Q: What surface of the target, an ESAT-6-like protein from Bacillales, does this minibinder cover?
Target: MAQHIDAKPEELRGSADRYMKASENTESVIGDLDTEKGFLLDSWKGAAQEAFVSQYEELRPSFVQMKELAAQISEQLRQSANAIEENDANIASRIRG
Starting binder: SSEEALRRILELMVREGRRNPQAIEPFIRIVQAGLPAAGDDEERIRRLLRSALDELIELRAEN

The two are predicted to dock like this:
């Protein structure tokens, strides 16, 4: 009875690409939010602006963590795909040889 | 203007919340922080914040 590895390297790399794109999109949005925050600070004064910006600054690290986590997951998936290919090649070599 | 600058960042938050549901709750917290602090002379600011909050809450319910 042969056991098969269900997670194919190409499927893992496809997932890795999706996570990396998510990380890149999050980084772009953080940059856009920082830019728009700057315009807001220049044009709007008052307690509401101070509360809005203060809460944004408090939560900004959470967006950075989302970006970094997605990139880490992407790298882990690529490493898993590479390991599966290396293991499959080793197994195939032993069978032929 | 303050209204235009606020509208731009709120539209960006709603658009990102639609694309990335994980951002919805943080954006709700940010928008909610401004609502009670908006003074009586900031009615248009309050309406913009309320409108964005309603959109984000609807997105949260959809996800």
């Amino acid at each position: 009875m042969a056991q098969h590895i269900d997670a194919k390297p190409e499927e893992l790399r496809g997932s890795a690409d999706r996570y990396m794109k998510a990380s890149e999109n999050t980084e772009s949005v953080i940059g856009d939010l920082d830019t728009e925050k700057g315009f807001l600070l220049d044009s709007w004064k008052g307690a509401a602006q101070e509360a809005f910006v203060s809460q944004y600054e408090e939560l900004r690290p959470s967006f950075v963590q989302m970006k970094e986590l997605a990139a880490q997951i992407s790298e882990q998936l690529r490493q898993s795909a590479n390991a599966i290919e290396e293991n499959d090649a080793n197994i195939a070599s032993r069978i032929r040889g | 203007s303050s209204e235009e600058a606020l509208r731009r960042i709120l539209e960006l938050m709603v658009r990102e919340g639609r694309r990335n549901p994980q951002a919805i709750e943080p954006f709700i917290r940010i928008v909610q922080a401004g609502l009670p602090a908006a003074g009586d002379d900031e009615e248009r600011i309050r309406r913009l914040l309320r409108s964005a909050l309603d959109e984000l809450i609807e997105l949260r319910a959809e996800n």

A: It covers a largely hydrophobic face of two target helices, including L33, L40, F52 and F63, and W44 in the loop between them. The binder has three helices, and the first two make most of the contacts. Every structure and binding outcome here is a computed prediction, not a measurement. Each mutant is compared with the template, the best design so far.

Q: What does Q22A do? Binder Q22, on helix 2, lies against target M66.

A: Predicted affinity decreases. Alanine still touches M66, but probably covers it less well than the longer glutamine.

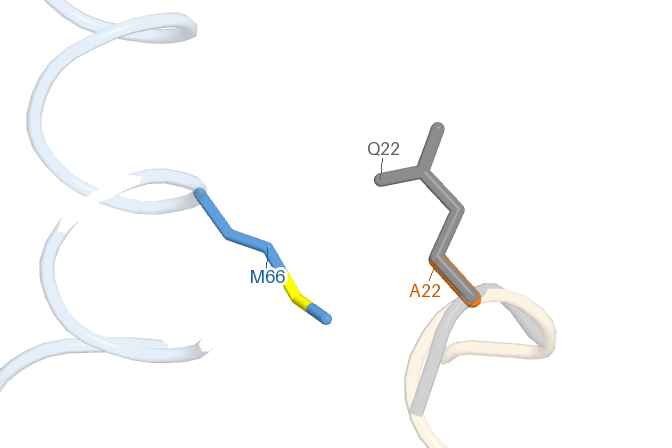
Q22A beside target M66, with the old side chain gray, the new one orange and target residues blue. Only one of the repeated predictions is pictured each time, with dashes for its possible hydrogen bonds; the discussion ignores those that don't recur across predictions.

Q: And A5M, on helix 1, where the alanine meets target L40?

A: It is predicted to diminish binding. Methionine contacts target F39 instead of L40, suggesting that a long side chain has to turn away from the spot alanine fills.

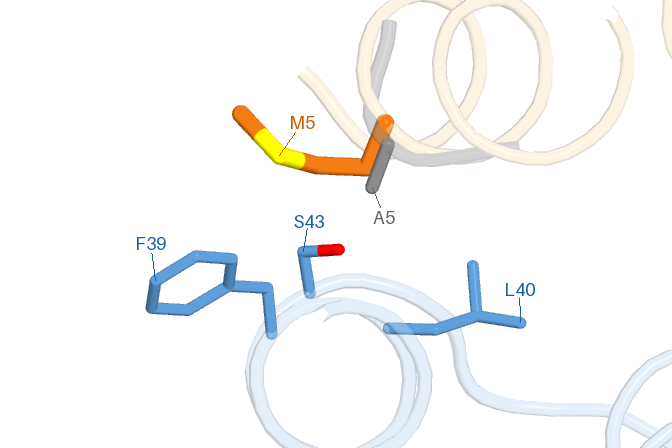
A5M with target F39, L40 and S43.

Q: Binder A37, on helix 2, rests against target A47 and A48. What happens with A37E?

A: Predicted affinity rises, and A37E enters the template. Glutamate touches the same alanines and gains no salt bridge, so the contacts leave the improvement unexplained.

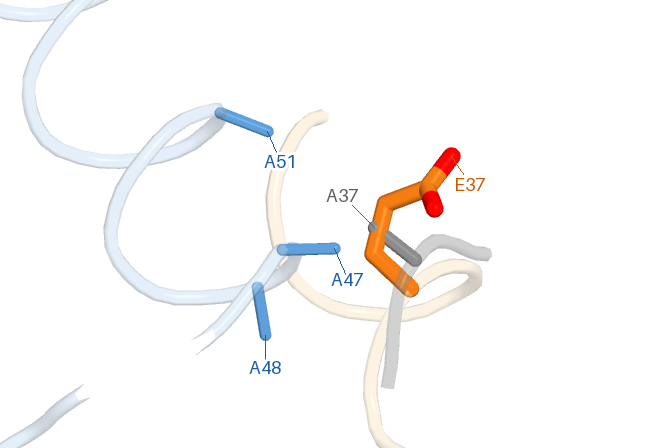
A37E with target A47, A48 and A51.

Q: What about I9L? This helix 1 isoleucine sits among target L33, E36, L40 and F52.

A: Predicted affinity falls sharply. Leucine keeps E36 and F52 but loses both target leucines. It is as large and hydrophobic as isoleucine but branches farther from the backbone, so shape probably matters here.

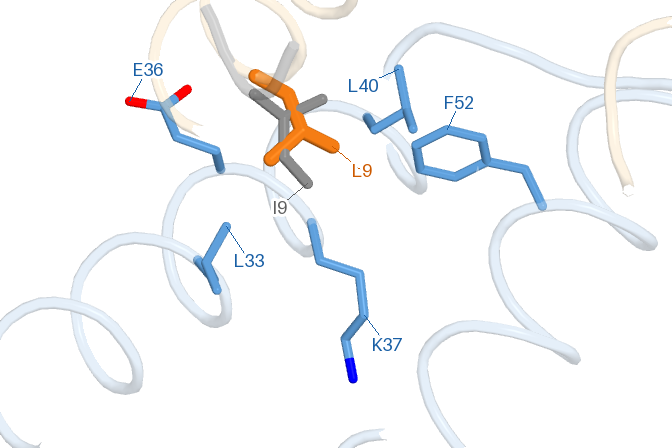
I9L amid target L33, E36, K37, L40 and F52.

Q: How do S2L, E16A and P26M fare together? The original residues touch target W44, V29 and F63, respectively.

A: Predicted affinity decreases greatly, and the mutant has no reliable modelled placement on the target. Leucine or methionine might crowd the aromatic partners, but no single substitution can be blamed.

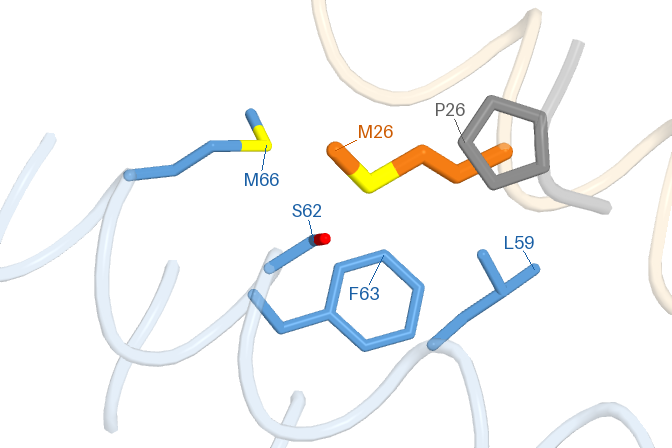
P26M near target L59, S62, F63 and M66.

Q: Consider R8K, L12Y and V31I. Binder R8 touches target E36, L12 meets target D32 and L33, and V31 grazes target F52.

A: This combination is predicted to diminish binding severely, leaving the binder's position uncertain. Lysine keeps the charge with less reach, and tyrosine and isoleucine add bulk; any of these could disturb the fit.

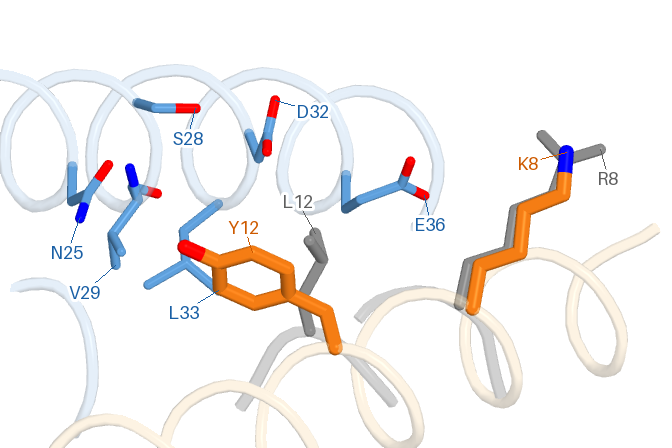
L12Y and R8K with target residues including D32, L33 and E36.

Q: What comes of E16R, E42A and L49K? Binder E16 touches target V29, E42 hydrogen-bonds from a loop to target W44, and L49 on helix 3 meets target F52.

A: There is a steep fall in predicted affinity, with no dependable model of the complex. Alanine cannot make a side-chain hydrogen bond, and lysine brings charge to a hydrophobic contact. Either could hurt, as could the charge reversal at 16.

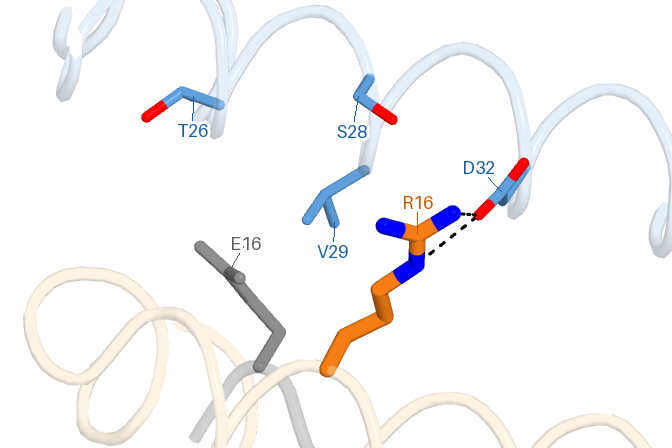
E16R near target T26, S28, V29 and D32.

Q: And L6V with R29Q? Binder L6 reaches target L40, W44 and F52, while binder R29 lies against target L59.

A: The pair is predicted to boost binding, and both are carried forward. Valine keeps only W44, and glutamine still touches L59. A smaller residue at 6 may let the helices settle better, or removing the charge at 29 may help; their effects cannot be separated.

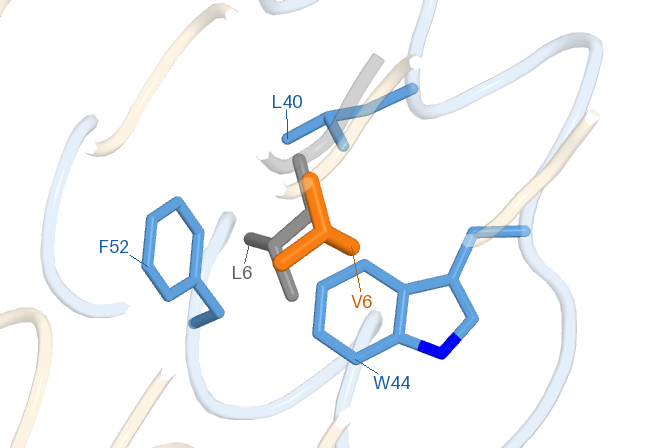
L6V with target L40, W44 and F52.

Q: What about E4A, A33I and E42M? Binder E4 skims target F39, binder A33 faces target A51 and Q55, and E42 has its hydrogen bond to target W44.

A: Predicted affinity falls a long way, and no convincing bound arrangement emerges. Isoleucine may be too bulky where the helices approach closely, and methionine is a poor hydrogen-bond partner, though neither is tested alone.

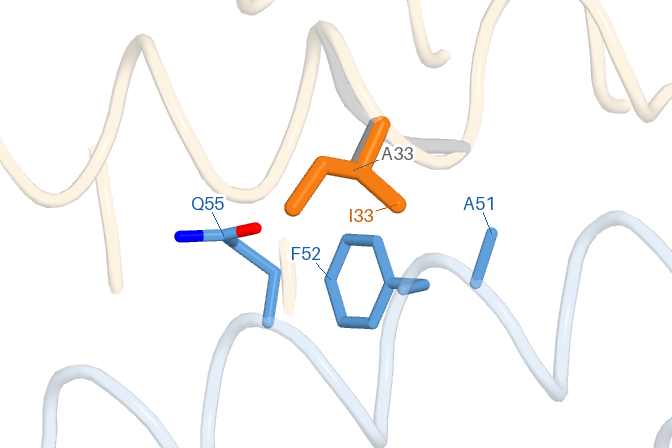
A33I, overlaid on the template's pose, with target A51, F52 and Q55.

Q: What if A5M is paired with I30V? Binder A5 now touches target F39 and L40, and I30 on helix 2 nestles among target F52, Q55, Y56 and L59.

A: Predicted affinity decreases markedly, and the binding geometry is unresolved. A5M was already unfavorable alone in an earlier template, and the shorter valine may add to that by underfilling its pocket.

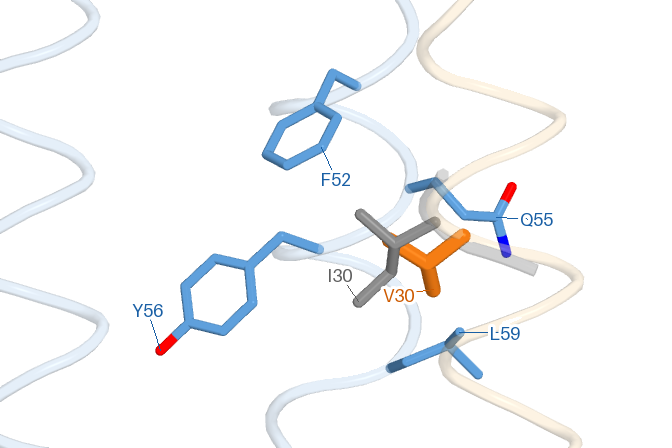
I30V, overlaid on the template's pose, with target F52, Q55, Y56 and L59.

Q: Binder R8 now lies along target E36 and F39, forming a salt bridge with E36. What does R8F do?

A: It is predicted to diminish binding greatly, with no trustworthy placement of the binder. Phenylalanine cannot pair with the acidic E36, so the lost salt bridge is a likely cause. The earlier mutant containing R8K kept the charge, but carried other substitutions too.

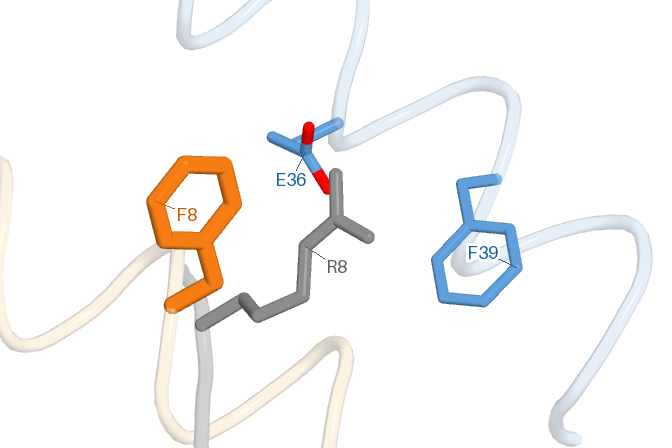
R8F with target E36 and F39.

Q: How about S2A, E16V and A23F? Binder S2 touches target W44, E16 touches target V29, and A23 on helix 2 touches target F63.

A: Predicted affinity increases, and all three join the template. A2 and V16 keep the same partners, while F23 spans target V29, F63 and M66. Binder N20 gains a hydrogen bond to target N25, though binder R19, Q29 and A33 lose touch with target N25, L59 and A51, respectively. Fuller hydrophobic cover around V29 plausibly helps, but the credit belongs to the set.

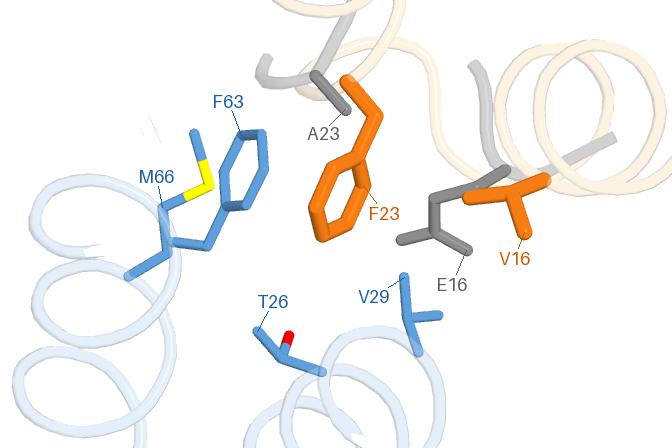
A23F and E16V with target T26, V29, F63 and M66.

Q: What does I30L do in the pocket formed by target F52, Q55, Y56 and L59?

A: Predicted affinity is essentially unchanged, so the template keeps I30. Leucine gives up L59, which binder P26 picks up, while binder L10 loses target F52 and M13 loses target L33. The interface seems able to adjust to this change of shape without net benefit.

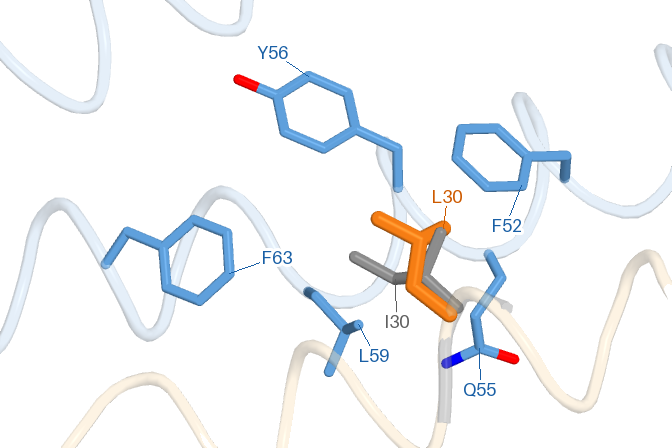
I30L with target F52, Q55, Y56, L59 and F63.

Q: And I9F with V16L? Binder I9 currently touches target E36, L40 and F52, and V16 touches target V29.

A: Predicted affinity holds about level, and neither is adopted. F9 keeps those partners and adds target L33 and K37, L16 also reaches L33, and binder L12 gains target E36. However, binder A5, R8 and M13 lose packing against target F39, E36 and L33, respectively, so gains and losses may cancel. Unlike leucine at 9, phenylalanine retains L40, which may be why it is tolerated in this pair.

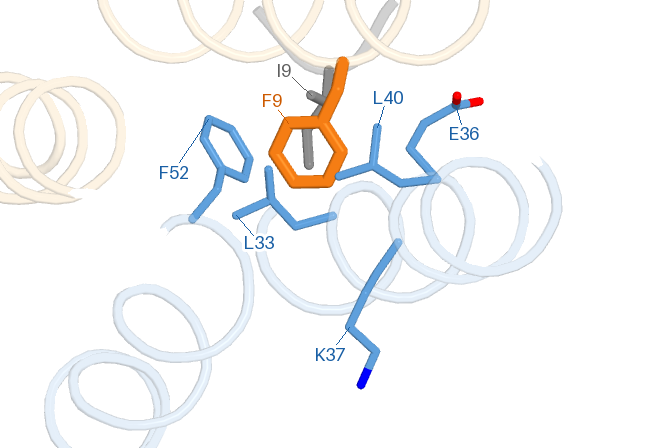
I9F amid target L33, E36, K37, L40 and F52.

Q: What happens with M13Y, V31W and A33Y? Binder M13 bridges target L33 and F52, V31 only brushes F52, and binder A33 meets target Q55.

A: Predicted affinity falls substantially. Y13 keeps L33 but loses F52, W31 now presses on F52, and Y33 stays on Q55. Binder L12 gains target E36, but L10 loses F52 and E42 loses its hydrogen bond to target W44. Together the large rings probably disrupt the packing around F52.

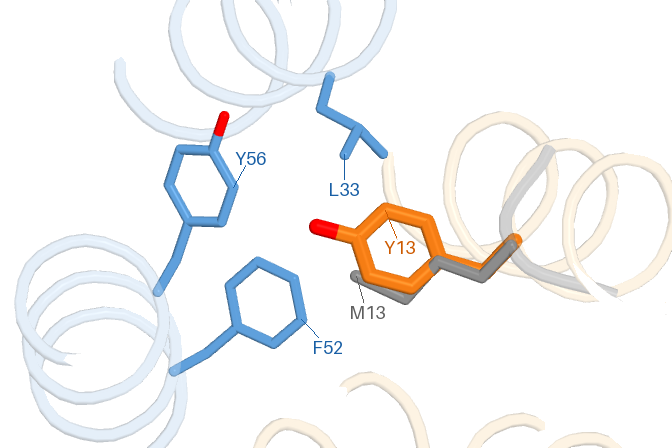
M13Y with target L33, F52 and Y56.

Q: What about I30M, G34I and E42W? Binder I30 sits among target F52, Q55, Y56 and L59; G34 makes glancing contact with target A48, A51 and F52; and E42 hydrogen-bonds to target W44.

A: A large decrease in affinity is predicted. M30 loses Q55, I34 lies against A51 and F52, and W42 gives up the hydrogen bond, merely skimming target K45 and G46. Binder I9 gains target L33 and E37 gains target A51, but M13 leaves target L33 and F52, and Q22 leaves target M66. Bulk in place of glycine may wedge the helices apart, though the other substitutions could contribute.

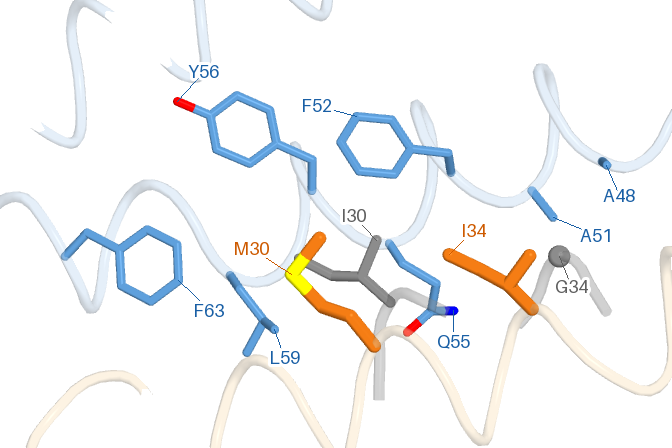
I30M and G34I with target residues including A51, F52, Y56 and L59.

Q: Which design is best overall?

A: It is the template carrying S2A, L6V, E16V, A23F, R29Q and A37E. Its interface is confidently modelled, and its predicted affinity is far above the start's.
Final binder: SAEEAVRRILELMVRVGRRNPQFIEPFIQIVQAGLPEAGDDEERIRRLLRSALDELIELRAEN

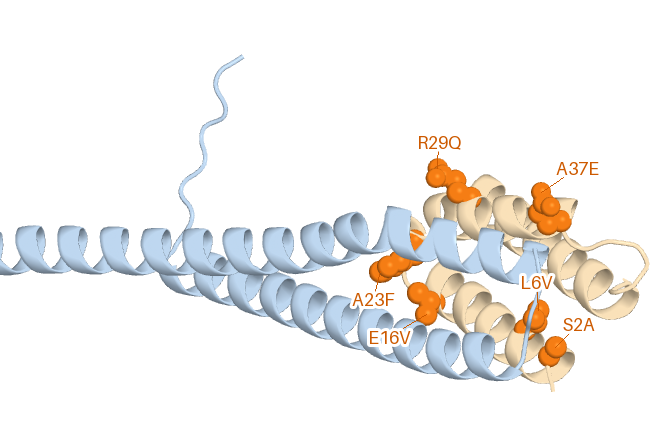
The final complex, with the target pale blue, the binder pale orange and side chains that differ from the start as orange spheres.

Q: What does this target want from a binder?

A: The predictions favor a closely fitted hydrophobic core around target F52, built from binder I9, L10, M13, I30 and L49, with L12 and F27 covering target L33. Isoleucine suits both 9 and 30, but leucine is tolerated only at 30. Binder V16 and F23 extend the cover toward target V29, F63 and M66, while small A2 and V6 sit against target W44, although these were introduced in groups.

Around that core, the predictions favor R8 paired with target E36, glutamine over alanine at 22, and glutamate over alanine at 37. Binder E42 hydrogen-bonds to target W44 and looks worth keeping, though it was never replaced alone. Avoid methionine at 5, leucine at 9 and phenylalanine at 8. More tentatively, avoid charge at 49 and extra bulk at 13, 31, 33 and 34, where the evidence comes only from combined substitutions.